# Designing an antibody against ribosomal protein L7ae

The target is 50S ribosomal protein L7ae from Lachnospiraceae.

Target sequence: MRIRKLKSMLGIAAKAGKVESGGFCSENCIKSGKAFLVICAENASDRTKKTFKDMCAFRNVTYREVFDKDTLGHVIGKEERTSVAVKDEKIAAVILSLIDVQ

Starting antibody Fv, numbered sequentially along each chain: VH: QVQLLESGAVLARPGTSVKISCKASGFPLTAKGFHWVKQRPGQGLEWIGGNDPGDGELMYDPKFQGRVTITADTSTSTVFMELSSLRSEDTAVYYCARRLVLQLRYWGQGTLVTVSS VL: DIQMTQSPSSLSASVGDRVTITCKASQDISNFLSWYQQKPEKAPKSLIYYGNGLQDGVPSRFSGSGSGTDYTLTISSLQPEDFATYYCLQFSENPLTFGGGTKVEIK

Predicted starting complex, target first:
């Protein structure tokens, strides 16, 4: 995982208006078909992680767990956040590659 | 899990049309991010067209000269490709594929179309 | 249209060999490229996305690299199940275009 570039790219995506964050907004993004990638915080509750993981699987949306809630919120210029949904395919591909790189 | 099941092999005459179905299971279908790929016997892969994964806008390779129509029926979780004015060079396997995050992630098993007089 | 020149068109290699396959785009495609494996009589399988991202369930002996116009798929230690044809696909602009394919044969 390319941590510095990943944090930077999430911040850029947020500034470009290409993310939704927080449980309600992320869920709406998934259900409306606008989400290409959903990131849930690693220290979110097991119930919350299962909810987002199952919702993404049902909607065929790519799902990852990265950072704690404080970090996930901070990198997008927000307070603590349990989830982020990325709404742009190209930006999602870049972010996903930075998560999945060896 | 995610599965794309295509309709069965077709034997067609030149000048006729064929409509291939691709039934998606494992997720609710939207008319977004489904692409079609052609492969002639012994040949490489060729992109035909698809709908945009974000807004569903249809895109076609120009060399199909308006002979291809891509549609979807969300109530049956099925996407379709219709190829008209069939010619001998249209004899090929036709794949449907699900586009996710700049890749064709899931593929149907392929539909053989044979065009002969 | 973006032309994808894939090379070699075929190669023969032994189990354990390092294999490299290249795709060259006619213009900068900014890593918007994916790699696929196709075995005879089967649908293609996604291997690599965004130039270097390894798809879930794909063995770590597969890797992608490159930038701009030049991209490479590497198999670090060829296995018997890697006998297949490999294709690149660019997603930079429509129409999407495949490379011509590379047939990998086991000696």
């Amino acid at each position: 995982m390319r941590i510095r570039k990943l944090k930077s790219m999430l911040g850029i995506a947020a500034k470009a208006g290409k993310v939704e964050s927080g449980g309600f907004c992320s869920e709406n993004c998934i259900k409306s078909g606008k989400a290409f990638l959903v990131i849930c915080a690693e220290n979110a509750s097991d119930r919350t992680k299962k909810t987002f993981k199952d919702m993404c699987a049902f909607r065929n949306v790519t799902y990852r767990e990265v950072f704690d809630k404080d970090t996930l919120g901070h990198v997008i210029g927000k307070e603590e956040r349990t989830s982020v949904a990325v709404k742009d395919e190209k930006i999602a591909a870049v972010i996903l590659s930075l998560i999945d790189v060896q | 899990q995610v599965q794309l099941l295509e309709s069965g092999a077709v034997l067609a005459r030149p000048g006729t049309s064929v409509k291939i179905s691709c039934k998606a299971s494992g997720f609710p279908l939207t008319a977004k991010g489904f692409h079609w790929v052609k492969q002639r016997p012994g040949q490489g892969l060729e992109w035909i067209g698809g709908n945009d994964p974000g807004d569903g806008e249809l895109m076609y390779d120009p060399k199909f000269q308006g002979r291809v129509t891509i549609t979807a029926d969300t109530s049956t979780s099925t996407v379709f490709m219709e190829l008209s004015s069939l010619r001998s060079e249209d004899t090929a396997v036709y794949y449907c594929a699900r586009r996710l995050v700049l890749q064709l992630r899931y593929w149907g098993q392929g539909t053989l179309v044979t065009v002969s007089s | 249209d973006i032309q994808m020149t894939q090379s070699p068109s075929s190669l023969s290699a032994s189990v354990g060999d390092r294999v490299t396959i290249t795709c060259k785009a006619s213009q900068d495609i900014s890593n918007f490229l994916s790699w696929y494996q196709q075995k005879p009589e089967k649908a293609p399988k996604s291997l690599i996305y965004y130039g270097n991202g390894l798809q879930d369930g794909v063995p770590s002996r597969f890797s992608g690299s490159g930038s701009g116009t030049d991209y490479t798929l590497t198999i670090s230690s060829l296995q018997p199940e890697d006998f297949a044809t490999y294709y690149c696909l660019q997603f930079s602009e429509n129409p999407l275009t495949f490379g011509g394919g590379t047939k990998v044969e086991i000696k």

Every structure and binding outcome here is computed, and none is measured in the laboratory.

## The light-chain tyrosines and heavy-chain loops

Light Tyr49 packs against target Leu96 and Ser97 and hydrogen-bonds to Asp100, while light Tyr50 covers target Ala93, Val94 and Ser97. What happens if both become Leu?

Prediction: The variant is expected to bind about as well as its parent, the best design so far, which stays. Leu49 keeps only target Leu96, but Leu50 retains all three contacts, suggesting that this helix surface needs no aromatic ring.

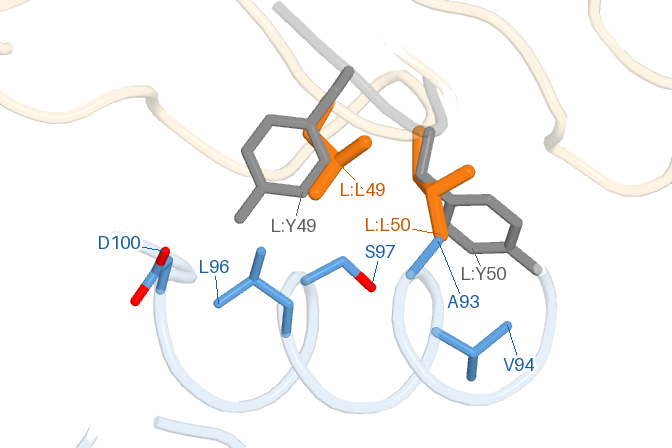
Light Tyr49 and Tyr50 to Leu by target Ala93, Leu96 and Asp100, with old side chains gray, new ones orange and target residues blue. In every panel, a dashed line is a polar contact in that particular model; a bond that most other predictions lack is treated as absent in the text.

Heavy Pro53 rests on target Phe36 and Glu89, and heavy Arg99 forms a salt bridge with that glutamate. What about Pro53 to Ala with Arg99 to Ser?

Prediction: A weaker binder is expected. Ala53 only grazes the target, the bridge disappears, and heavy Asp52 sits near target Glu89. Lost packing and charge repulsion may both contribute.

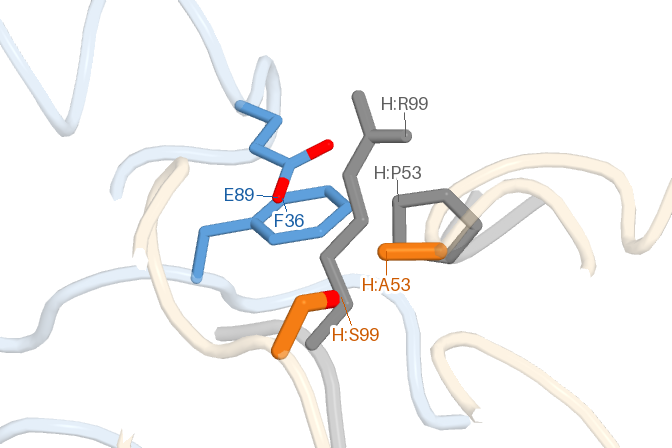
Heavy Pro53 to Ala and Arg99 to Ser, with target Phe36 and Glu89.

Heavy Phe27 packs against target Asn60. How does Phe27 to Leu fare alongside heavy Arg99, the partner of target Glu89, to Ile?

Prediction: This is expected to be a much weaker binder, with no reliable placement on the target. Both steps that remove Arg99 suffer, hinting that its charge matters, though neither isolates it.

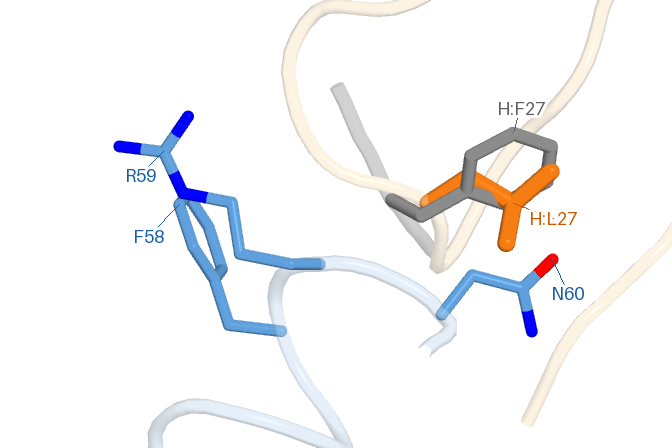
Heavy Phe27 to Leu, overlaid on the parent's pose by target Phe58, Arg59 and Asn60.

Heavy Pro28 lies against target Phe58 and Arg59. What does Pro28 to Ile do alone?

Prediction: The result is expected to be a stronger binder and becomes the parent. Ile28 packs on target Phe58, and their backbones form a hydrogen bond. Proline lacks a backbone NH, so supplying one probably explains the gain.

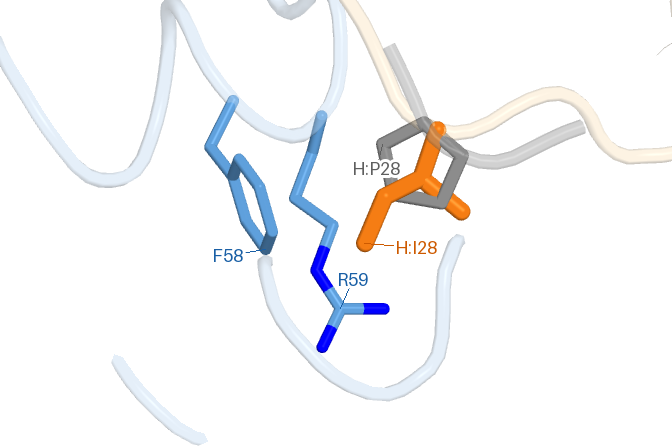
Heavy Pro28 to Ile, with target Phe58 and Arg59.

## Around CDR-H1 and CDR-L2

Heavy Gly26 brushes target Ala57, and light Asn52 brushes target Ser97 and Val101. What follows from Gly26 to Ser with Asn52 to Asp?

Prediction: The pair is expected to make a weaker binder. Both positions remain peripheral, but heavy Ile28 loses its backbone bond and heavy Phe27 its packing on target Asn60. The loop may depend on glycine's flexibility.

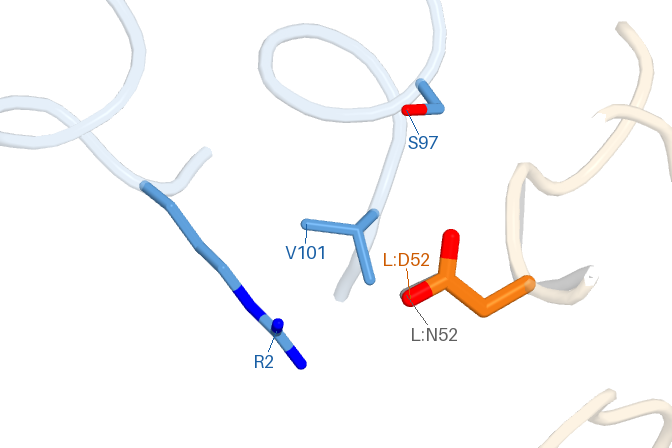
Light Asn52 to Asp, with target Arg2, Ser97 and Val101.

Heavy Lys32 just reaches target Gly33, as light Leu54 does target Asp100. What if Lys32 becomes Thr and Leu54 becomes Ile?

Prediction: A far weaker binder is expected, and its position is uncertain. Such slight original contacts do not explain the loss.

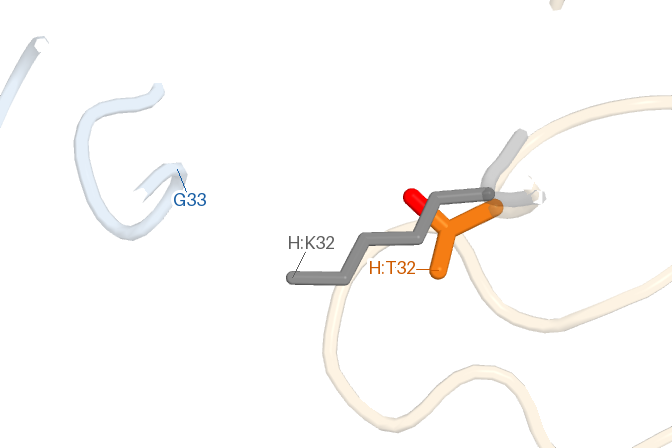
Heavy Lys32 to Thr, overlaid on the parent's pose by target Gly33.

What about heavy Phe27, on target Asn60, to Ile, together with light Leu54, near target Asp100, to Lys?

Prediction: This one is expected to be a weaker binder. Ile27 still meets target Asn60, while Lys54 skims target Gln102 and light Tyr49 stops packing on Asp100. Either mutation could be responsible.

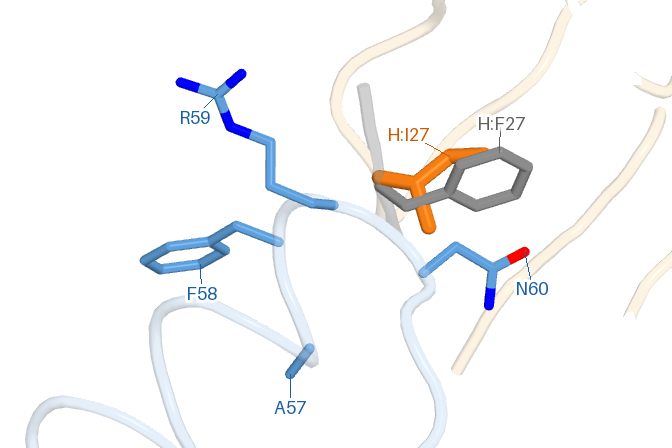
Heavy Phe27 to Ile, with target Phe58, Arg59 and Asn60.

Another step takes heavy Phe27, on target Asn60, to Gln and heavy Pro53, on target Phe36 and Glu89, to Lys. How do these polar side chains fare?

Prediction: They are expected to give a weaker binder. Gln27 packs on target Phe58 and hydrogen-bonds to Arg59, but Lys53 finds no lasting partner, and heavy Arg98 loses its hydrogen bond to target Asn60. The new contacts apparently cannot cover the losses.

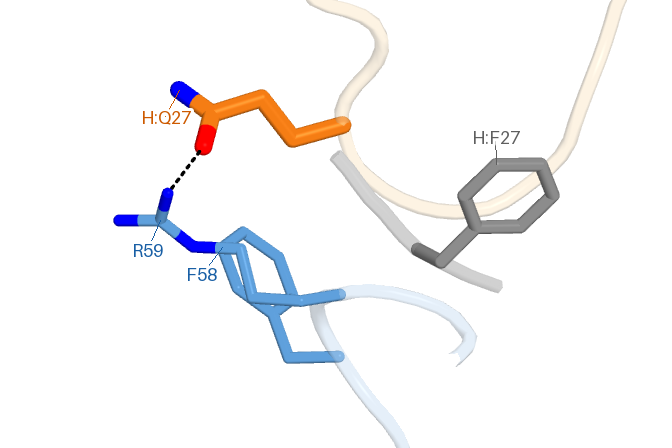
Heavy Phe27 to Gln by target Phe58 and Arg59, with the parent overlaid on the new pose.

## CDR-H3 and the target's helix

Heavy Leu102 packs against target Glu89, Lys90 and Ala93, with a backbone hydrogen bond to Glu89. What comes of Leu102 to Arg with light Leu54, near target Asp100, to Tyr?

Prediction: The variant is expected to be a much weaker binder and has no dependable pose. Despite the nearby glutamate, arginine may fit poorly where leucine packs.

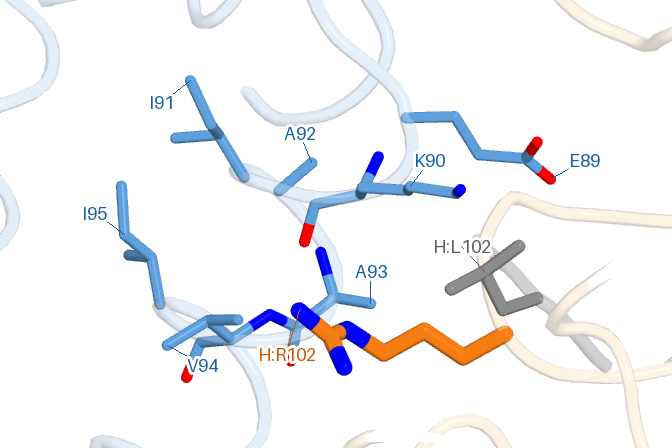
Heavy Leu102 to Arg, overlaid on the parent's pose along target Glu89 to Ile95.

What if the same heavy Leu102 becomes Lys while light Tyr50, on target Ala93, Val94 and Ser97, becomes Trp?

Prediction: Again a far weaker binder is expected, without a clear placement. A charge and a bulkier ring both arrive near target Ala93, and either might disrupt packing.

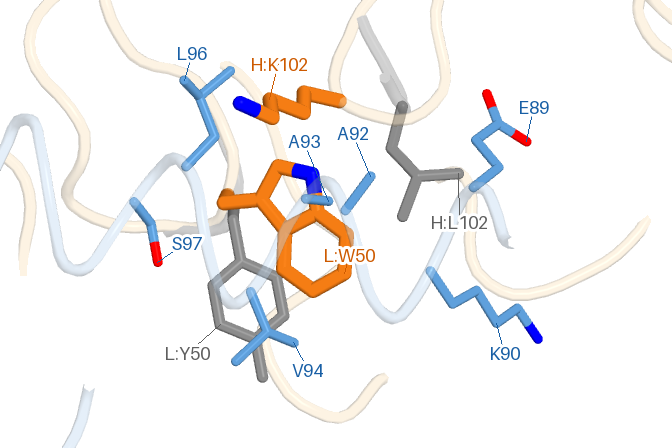
Heavy Leu102 to Lys and light Tyr50 to Trp, overlaid on the parent's pose by target Glu89, Ala93 and Ser97.

At those same helix contacts, how does heavy Leu102 to Ile fare with light Tyr50 to Glu?

Prediction: This too is expected to be a much weaker binder, with no trustworthy pose. Leucine's particular shape may matter, or glutamate may suit the largely nonpolar patch poorly.

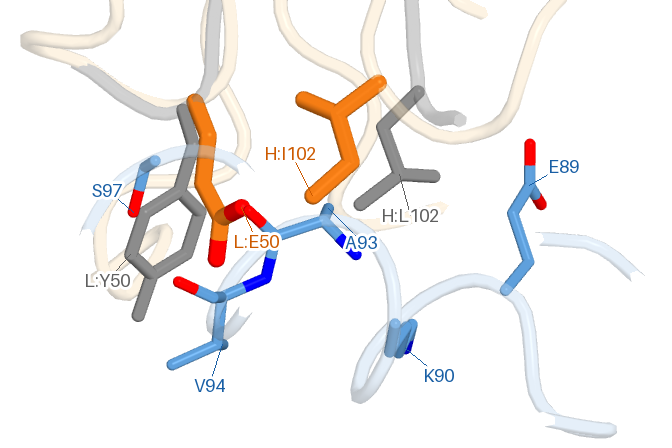
Heavy Leu102 to Ile and light Tyr50 to Glu, overlaid on the parent's pose by target Glu89, Ala93 and Val94.

## Contacts flanking the helix

Heavy Gly54 grazes target Phe36. Light Tyr49 packs along target Leu96, Ser97 and Asp100, hydrogen-bonding to Asp100 and the Leu96 backbone. What about Gly54 to Gln with Tyr49 to Arg?

Prediction: A stronger binder is expected, and both mutations carry forward. Gln54 packs on target Phe36 and hydrogen-bonds to the Lys87 backbone, while Arg49 forms a salt bridge with target Asp100. Heavy Lys32 and light Ser92 also gain hydrogen bonds. Together these seem to outweigh Arg49's closeness to positively charged target Arg64, which loses its bridge with light Asp56.

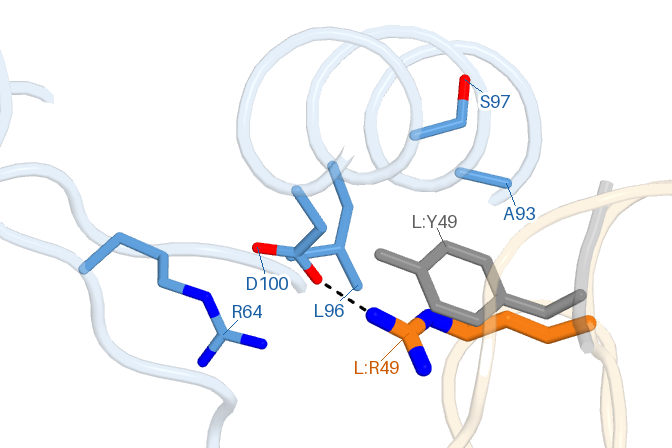
Light Tyr49 to Arg, with target Arg64, Leu96 and Asp100.

Light Tyr50 covers target Ala93, Val94 and Ser97, and light Ser92 makes a backbone hydrogen bond to target Lys90. What do Tyr50 to Phe and Ser92 to Thr do?

Prediction: Expected binding is about the same, so the parent stays. Both positions keep their contacts, as one might anticipate from such similar side chains.

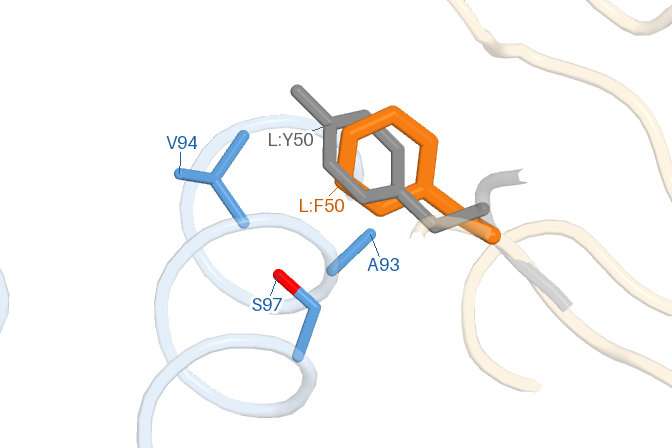
Light Tyr50 to Phe, with target Ala93, Val94 and Ser97.

Heavy Leu100 packs on target Asn60, whereas light Asn94 has no regular target contact. What happens with Leu100 to Ile and Asn94 to Tyr?

Prediction: This is expected to be a stronger binder and takes over as parent. Ile100 keeps the contact, and Tyr94 makes no steady one. Heavy Val101 now packs on target Phe36 and heavy Gln54 bonds to the target Glu89 backbone, though heavy Lys32 loses its bond. The benefit may be indirect.

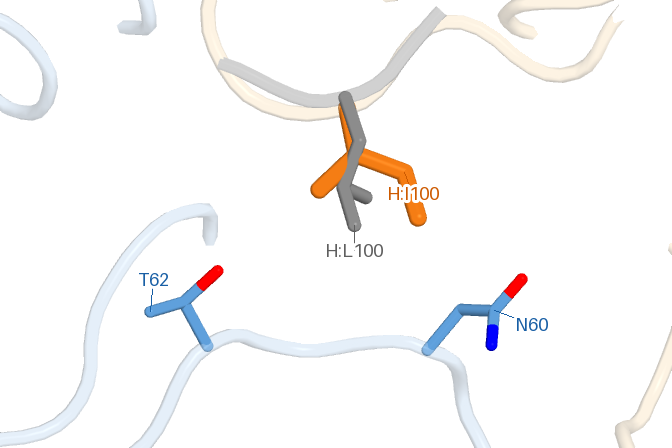
Heavy Leu100 to Ile, with target Asn60 and Thr62.

What does light Tyr50 to Phe do alone, over target Ala93, Val94 and Ser97?

Prediction: The variant is expected to be neither a stronger nor a weaker binder, and Tyr50 stays. Phenylalanine packs on the same residues, so the hydroxyl appears dispensable.

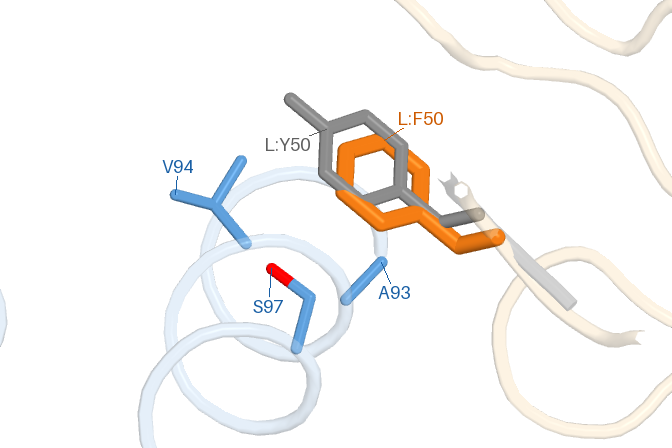
Light Tyr50 to Phe against target Ala93, Val94 and Ser97.

Light Phe32 packs on target Lys90. What if it becomes Tyr while heavy Ile100, on target Asn60, returns to Leu?

Prediction: A weaker binder is expected. Both contacts persist, but heavy Val101 leaves target Phe36 and light Ser92 loses its bond to target Lys90. This fits a preference for Ile100, though Tyr32 could be the cause.

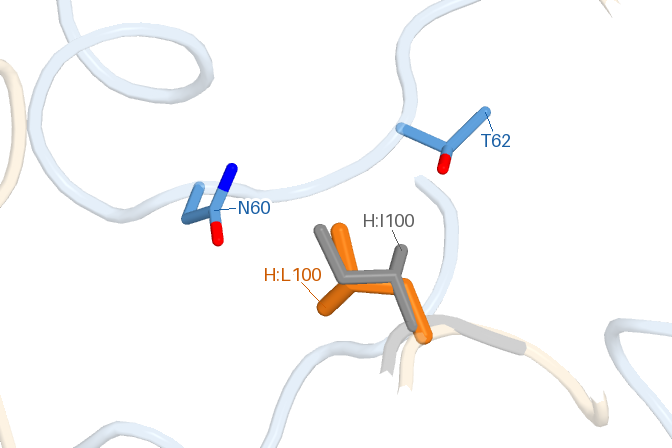
Heavy Ile100 to Leu, with target Asn60 and Thr62.

## The surface around target Phe58 and Ser97

Heavy Ile28 packs on target Phe58 and Arg59 and holds its backbone bond, while heavy Tyr106 skims target Asn60. What about Ile28 to Phe with Tyr106 to Ile?

Prediction: The variant is expected to be a comparable binder, leaving the parent in place. Phe28 keeps the same contacts and Ile106 remains marginal, suggesting that position 28 tolerates different hydrophobic shapes.

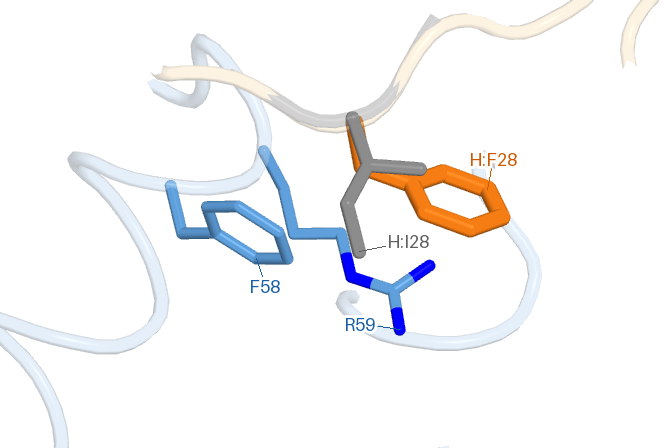
Heavy Ile28 to Phe, with target Phe58 and Arg59.

Light Gly53 makes no lasting target contact. How does Gly53 to Val fare with heavy Ile28, on target Phe58 and Arg59, to Tyr?

Prediction: The pair is expected to make a stronger binder, and both are kept. Tyr28 preserves the packing and backbone bond, while Val53 adds packing on target Ser97. That addition is a plausible source of the gain, but Tyr28 may contribute.

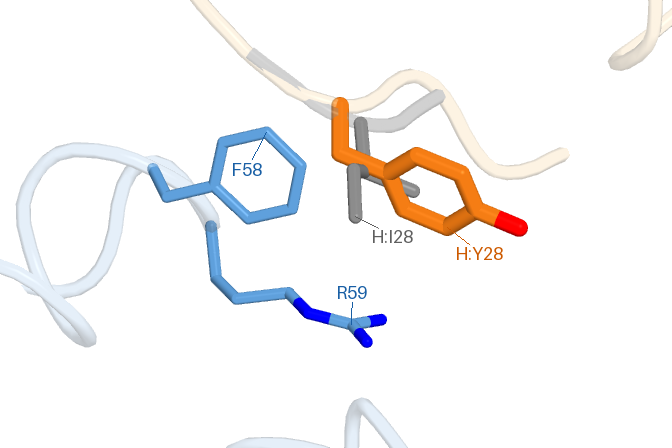
Heavy Ile28 to Tyr, with target Phe58 and Arg59.

## The whole interface

This last design is the best overall and is expected to be a far stronger binder than the start, with a confidently modelled interface. It carries heavy Tyr28, Gln54 and Ile100 and light Arg49, Val53 and Tyr94.

Final sequence: VH: QVQLLESGAVLARPGTSVKISCKASGFYLTAKGFHWVKQRPGQGLEWIGGNDPQDGELMYDPKFQGRVTITADTSTSTVFMELSSLRSEDTAVYYCARRIVLQLRYWGQGTLVTVSS VL: DIQMTQSPSSLSASVGDRVTITCKASQDISNFLSWYQQKPEKAPKSLIRYGNVLQDGVPSRFSGSGSGTDYTLTISSLQPEDFATYYCLQFSEYPLTFGGGTKVEIK

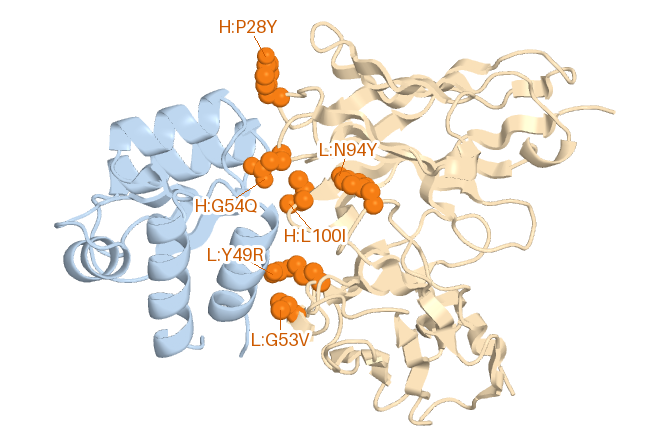
The final complex, with the target pale blue, the antibody pale orange and side chains that differ from the start as orange spheres.

The predictions favor nonpolar packing along the target helix from Glu89 to Ser97, supplied by heavy Val101 and Leu102 and light Phe32, Val53 and a Tyr or Phe at 50. They favor arginines opposite the helix's acidic residues: heavy Arg99 for target Glu89 and light Arg49 for target Asp100.

At target Phe58, the preference is for a hydrophobic or aromatic heavy residue 28 with a free backbone NH. Heavy Phe27, Arg98 and Ile100 surround target Asn60, while heavy Pro53 and Gln54 cover target Phe36.

The predictions argue against proline at heavy 28. They also discourage replacing heavy Phe27, Pro53, Arg99 or Leu102, or light Leu54, and putting Trp or Glu at light 50, although all that evidence comes from paired mutations.